Reading a nanobody interface one swap at a time

The target is a type II toxin-antitoxin system PemK/MazF family toxin from Paenibacillus.

Target sequence: MLILPKDIYEVYREYNDDPSEGKRRPNLVIYVDGDDVYCLPITGTSPNKPPRHKDDYWKLEIEGWRDSQLTKRSWLLVNQAKIIDREDIERIHYIGPLQDEDWERLLLKNEEYENFLIELSKNRRVRSNKRSKSQ

Starting nanobody, numbered sequentially rather than by an antibody scheme: QVQLVESGGGLVQAGGSLRLSCAASGSISNVESMGWYRQAPGKQRELVATIKNDGSINYADSVKGRFTISRDNAKNTVYLQMNSLKPEDTAVYYCRHTVLRGLEPVDYWGQGTQVTVSS

Predicted structure:
């Protein structure tokens, strides 16, 4: 089966501590490297207003969710990319393609996220240097 | 600029043990997987072990049961415990981190550390 970036699949995921039942969750394919499929999870849970957790800042609404064949308003979890085995994706349901406009919004949000990570790591280095030199 | 620095290599007799460490010398974030590769003289670089950020691990058949990969997420550090070493394990061992940049994987490689196993 051909797996391509911008496609959304329903993927089986267990909760963190191997809960008694797993949950199927939509995942956006962002890159394919052989059997390693890089994905962003999709949630139906809107970000808190005001944000209560850092993860709320990195939820990106999929505005064209209907055209992408999602069943409800949905958000990309931009800060939670993961590698999923091709075999696990091929065993589950194709949902639909992310719309080009949403992909463009994702590229911009991901750039913002990557810049945030760079700034966060700079702050950690500055704090370490002020307390004691450990590098 | 991020550099990966391996340590823990050296000379050891067959049957001995070594522990390799690999740490970033700068800030590295968004790491999706870490791994160890090795290259013996006159051979192609080969996979030894990988560990993904979900904890899944893969080993080359030649090292299963003898080598153990682990990571410290707080330090972005990956380790390779090498037990029951054999002369054929002699190689330069390279650390690899795979990170996402612009929604694409990018590999960072260390400069390598020599492991020499004498009979």
């Amino acid at each position: 089966m051909l797996i391509l970036p911008k496609d959304i699949y329903e993927v089986y995921r267990e909760y963190n501590d191997d809960p008694s039942e797993g949950k199927r969750r939509p995942n956006l394919v962002i890159y394919v490297d052989g059997d390693d499929v890089y994905c962003l999870p999709i949630t139906g849970t809107s970000p808190n207003k005001p944000p209560r957790h850092k993860d709320d800042y990195w939820k990106l609404e999929i505005e064209g969710w209907r055209d992408s064949q999602l069943t409800k308003r949905s958000w990309l979890l931009v800060n939670q990319a993961k590698i999923i085995d091709r075999e696990d994706i091929e065993r589950i349901h194709y949902i639909g393609p992310l719309q080009d406009e949403d992909w463009e919004r994702l590229l911009l949000k991901n750039e913002e996220y990557e810049n945030f990570l760079i700034e966060l790591s700079k702050n950690r280095r500055v704090r370490s240097n002020k307390r004691s030199k450990s590098q | 600029q991020v550099q990966l620095v391996e340590s823990g290599g050296g000379l050891v007799q067959a049957g001995g043990s070594l522990r390799l460490s690999c740490a970033a010398s700068g800030s590295i974030s968004n790491v999706e997987s870490m791994g160890w590769y090795r290259q013996a003289p006159g051979k192609q670089r080969e996979l030894v072990a990988t560990i993904k950020n979900d904890g899944s691990i893969n080993y080359a058949d030649s090292v299963k049961g003898r080598f153990t990969i682990s990571r410290d997420n707080a330090k972005n550090t990956v380790y390779l415990q090498m037990n029951s070493l054999k002369p054929e394990d002699t190689a330069v061992y390279y650390c690899r981190h795979t990170v996402l940049r612009g929604l694409e994987p990018v590999d960072y490689w260390g400069q390598g550390t020599q492991v020499t196993v004498s009979s």

All structures here are computer models, and every effect on binding is predicted from them rather than measured.

Is the S29->Y variant a poorer binder of the target than the starting nanobody? No, it is predicted to be a better one. In the binder's CDR1 loop, S29 rests against L117 on a target helix. Tyrosine keeps that contact and also reaches the target's E114 and I118, so the gain probably comes from a broad ring covering helix surface that serine leaves bare. This variant becomes the reference, the best design so far, on which each new swap is made and against which it is judged.

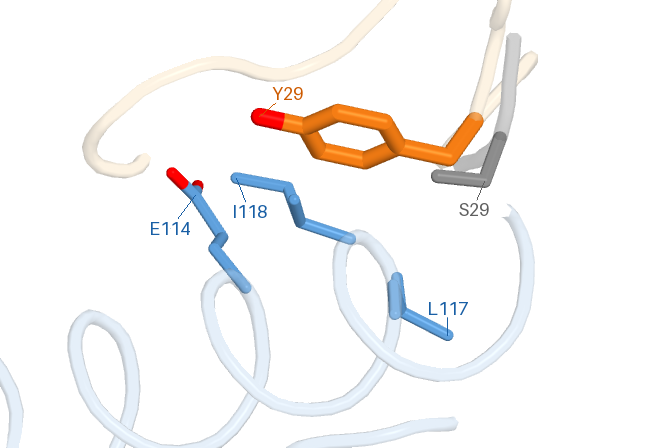
The S29->Y swap beside target residues E114, L117 and I118, with the old side chain in gray, the new one in orange and the target's residues in blue. Dashes in these pictures mark polar contacts in a single prediction; some don't hold up in repeat predictions, and the text doesn't count them.

If we make P105->Y in CDR3, do we lose affinity? Yes, predicted affinity falls sharply. The binder's P105 lies against Y31 and Y38 on the target's strands, whereas the tyrosine variant cannot be placed on the target with any confidence. Proline's compact ring often sits well against aromatic side chains, and it also stiffens a loop. Tyrosine may spoil the fit, the loop shape or both, and the reference keeps proline.

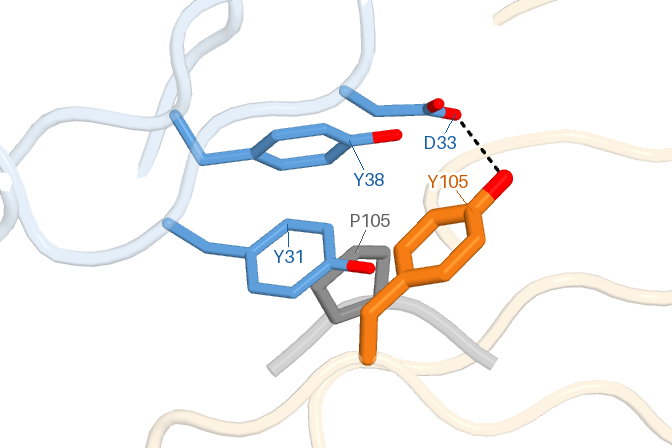
The P105->Y swap with target residues Y31, D33 and Y38.

With L103->F, does the binder become less sticky toward the target? Yes, it is expected to be less sticky. This CDR3 leucine nestles among the target's I30, W103, L106, L107 and N110, a mostly hydrophobic site formed by a strand and a helix. Phenylalanine touches all of these and reaches the target's L40 as well, so the contacts alone do not explain the loss. Perhaps a rigid, flat ring suits the space less well than leucine, which stays.

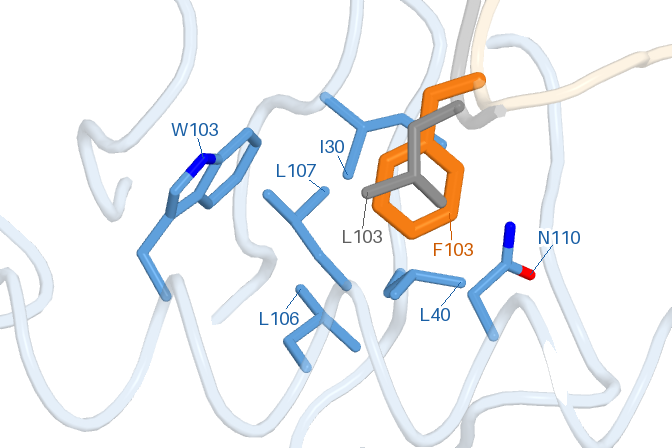
The L103->F swap among target residues I30, L40, W103, L106, L107 and N110.

After Y29->F, how well does this nanobody bind? Probably about as well as before, according to the prediction. Phenylalanine covers the target's E114, L117 and I118 just as tyrosine does, which suggests that the hydroxyl adds little. A salt bridge also appears between the binder's K52 and the target's D36, but there is no net advantage, and Y29 remains.

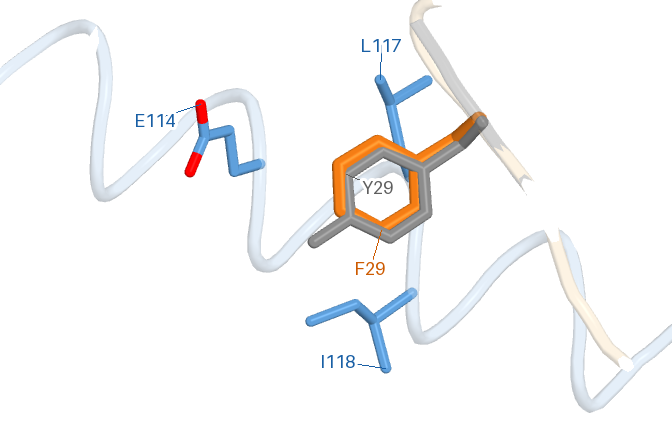
The Y29->F swap beside target residues E114, L117 and I118.

Is the Y29->W variant a poorer binder than the reference? No, it is modelled as an equivalent one. The larger ring meets the same target residues as tyrosine, E114, L117 and I118. This patch seems to accept different aromatic side chains without rewarding extra size, and the reference is unchanged.

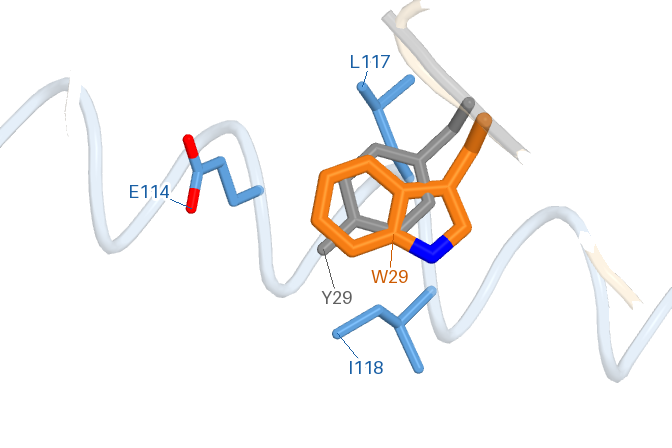
The Y29->W swap beside target residues E114, L117 and I118.

If we make G102->V in CDR3, do we lose affinity? Yes, the computed loss is large. The binder's G102 forms a hydrogen bond through its backbone to the target's E114, and with valine no reliable bound arrangement emerges. Valine branches right beside the backbone, so it may crowd this spot or resist the shape the loop needs. Glycine stays.

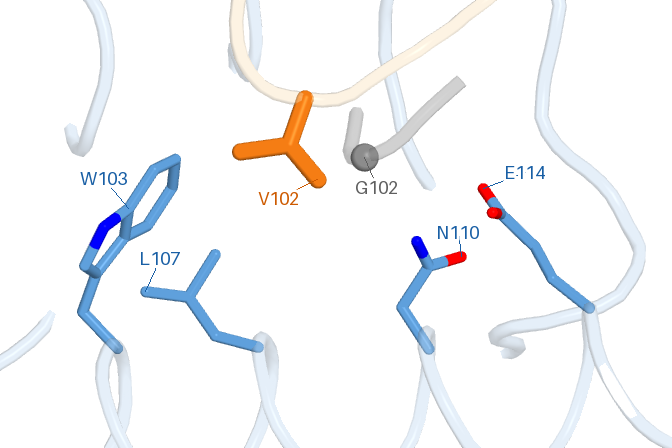
The G102->V variant laid onto the reference's pose, with target residues W103, L107, N110 and E114.

With N53->D in CDR2, does the binder become less sticky? No, it is predicted to be about equally sticky. Here the binder's N53 only grazes A81 in a target loop, and aspartate makes no lasting contact with the target. There is apparently little to lose and no partner for the new charge, so the trial leaves the reference as it is.

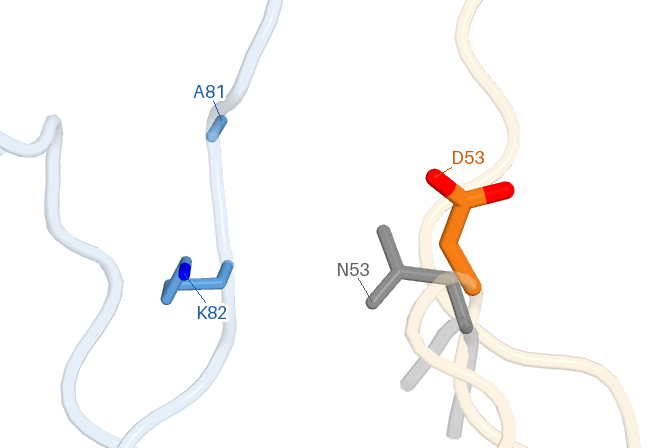
The N53->D swap with target residues A81 and K82.

After G102->P, how well does the nanobody bind? Far less well than before, the modelling suggests. Where glycine offers its backbone to the target's E114, the proline variant finds no convincing placement. Proline lacks a backbone amide hydrogen to donate and tightly restricts the chain's angles, and either feature could undo this part of the interface. The swap is dropped.

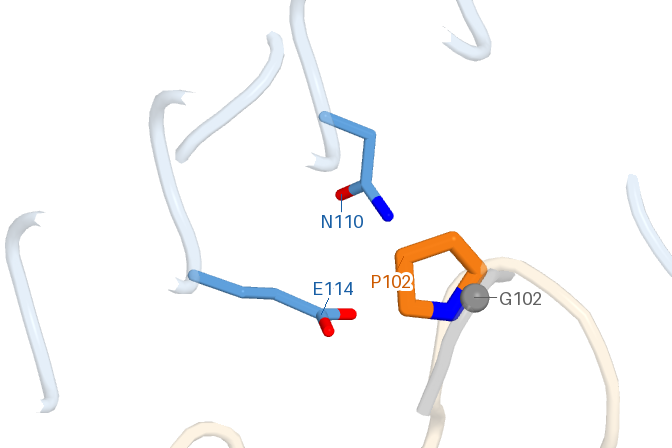
The G102->P variant laid onto the reference's pose, with target residues N110 and E114.

Is the E32->Y variant a poorer binder than the reference? Yes, it is predicted to be poorer. The binder's E32, in CDR1, lies against the target's Y38, A81 and I83, and tyrosine keeps only the contact with A81. The ring may be too bulky or rigid to settle into that space. The salt bridge from binder K52 to target D36 shows up in this trial too, but the variant still falls short and is set aside.

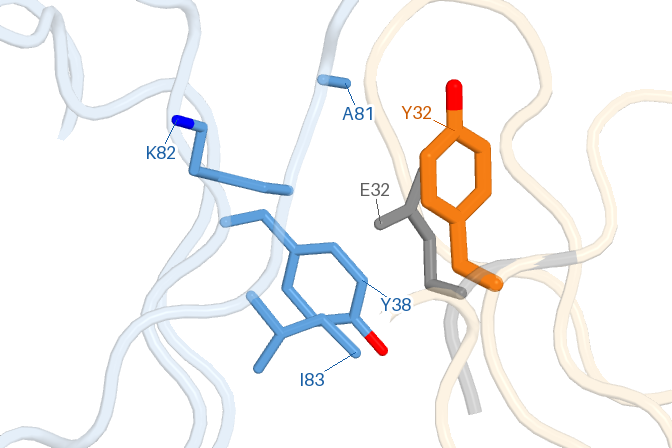
The E32->Y swap with target residues Y38, A81, K82 and I83.

If we make R101->Y in CDR3, do we lose affinity? Yes, predicted affinity falls. Arginine and tyrosine both merely brush the target's E114, so the contacts offer no clear explanation. One possibility is that arginine's positive charge attracts that glutamate even without close contact. The reference keeps R101.

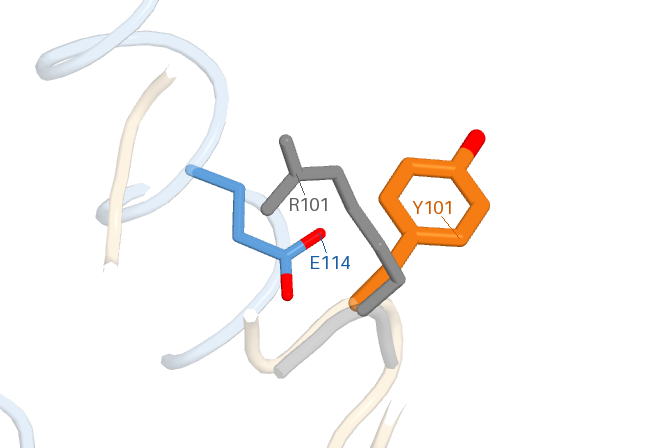
The R101->Y swap with target residue E114.

With E32->L, does the binder become less sticky toward the target? No, it is expected to become stickier. Leucine touches the same target residues as glutamate, Y38, A81 and I83. That surface is largely nonpolar, so leucine plausibly fills it without the cost of burying a charge or the bulk of tyrosine. The binder's CDR3 contacts shift as well, which may contribute: T98 now meets the target's Y38, while L100 trades that residue for the target's I30. The new reference carries L32 along with Y29.

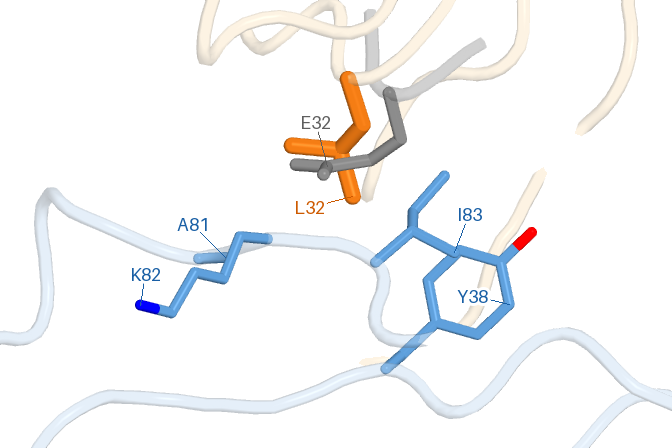
The E32->L swap with target residues Y38, A81, K82 and I83.

After L100->H in CDR3, how well does this binder hold on? Its predicted binding is far weaker than before. Histidine keeps leucine's contact with the target's I30 and adds the target's A81. Elsewhere, however, binder N30 parts from target L117, and binder T98 from target Y38. A polar ring in this greasy spot may unsettle the fit of both CDR1 and CDR3, and leucine is retained.

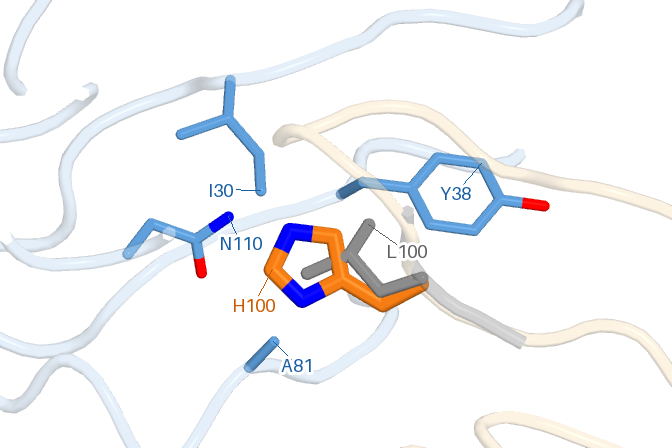
The L100->H swap with target residues I30, Y38, A81 and N110.

Is the G102->E variant a poorer binder than the reference? No, it is computed to be about equivalent. Glutamate preserves the backbone hydrogen bond to the target's E114, despite sharing its negative charge. The position can therefore carry a side chain, and the trouble with valine and proline more likely lies in their branching or constraint next to the backbone. With no gain from the swap, G102 stays.

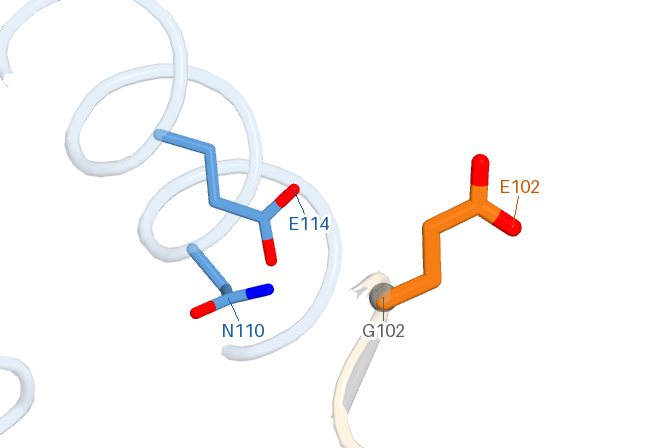
The G102->E swap with target residues N110 and E114.

If we make S27->A in CDR1, do we lose affinity? No, predicted affinity is essentially kept. The binder's S27 forms a hydrogen bond with S121 on a target helix, while alanine only skims the target's S121 and R125. That bond seems to be worth little, perhaps because water can serve as a partner just as well. The reference retains S27.

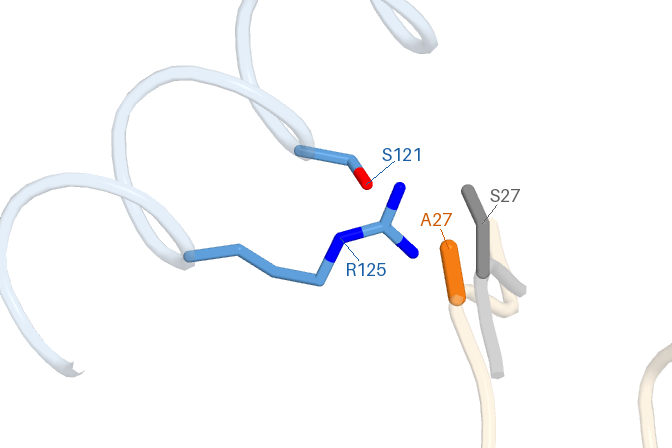
The S27->A swap with target residues S121 and R125.

With Y29->K, does the binder become less sticky? Yes, it is modelled as less sticky. Lysine keeps the contact with the target's L117 but gives up those that tyrosine makes with E114 and I118, leaving the same reduced footprint as the original serine. Although its charge might seem to suit the target's E114, the trials at this position suggest that a broad aromatic face matters more. Y29 stays.

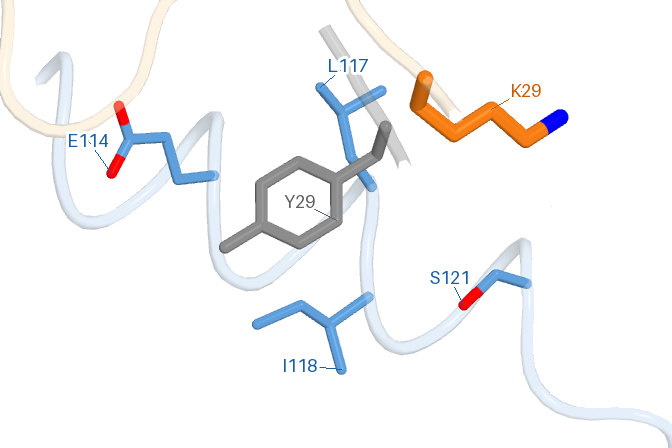
The Y29->K swap with target residues E114, L117, I118 and S121.

The best design overall carries S29->Y and E32->L. It is predicted to bind far better than the starting nanobody, and its interface is modelled with confidence.

Final sequence: QVQLVESGGGLVQAGGSLRLSCAASGSIYNVLSMGWYRQAPGKQRELVATIKNDGSINYADSVKGRFTISRDNAKNTVYLQMNSLKPEDTAVYYCRHTVLRGLEPVDYWGQGTQVTVSS

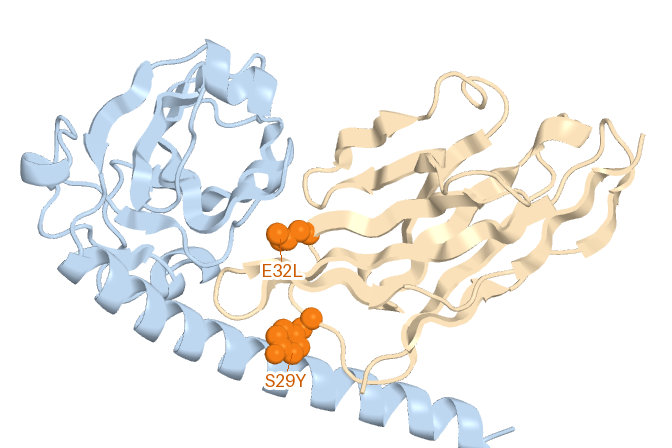
The whole final complex, with the target in pale blue, the binder in pale orange and the side chains from S29->Y and E32->L as orange spheres.

Against this target, the predictions favor hydrophobic side chains matched in shape to each patch. In CDR1, binder position 29 does best with an aromatic ring across the target's E114, L117 and I118, with tyrosine, phenylalanine and tryptophan about equal and serine or lysine poorer. Binder position 32 favors leucine over glutamate or tyrosine against the target's Y38, A81 and I83.

In CDR3, the predictions favor keeping L100 against the target's I30, L103 in the site around the target's W103, L106 and L107, and P105 against the target's Y31 and Y38. They disfavor histidine, phenylalanine and tyrosine at those binder positions respectively, as well as tyrosine in place of R101. Binder position 102 appears to need a residue that lets its backbone bond to the target's E114, so glycine or glutamate serves, while valine and proline are best avoided.

Among the binder's polar residues, S27 tolerates alanine and N53 tolerates aspartate, although the latter trial precedes the final model, in which N53 forms a hydrogen bond to the backbone of the target's A81. Binder K52 makes a salt bridge with target D85 in both the starting and final models, but no trial tests its worth. Above all, the predictions favor covering the target's nonpolar patches from CDR1 while leaving the fit of CDR3 intact.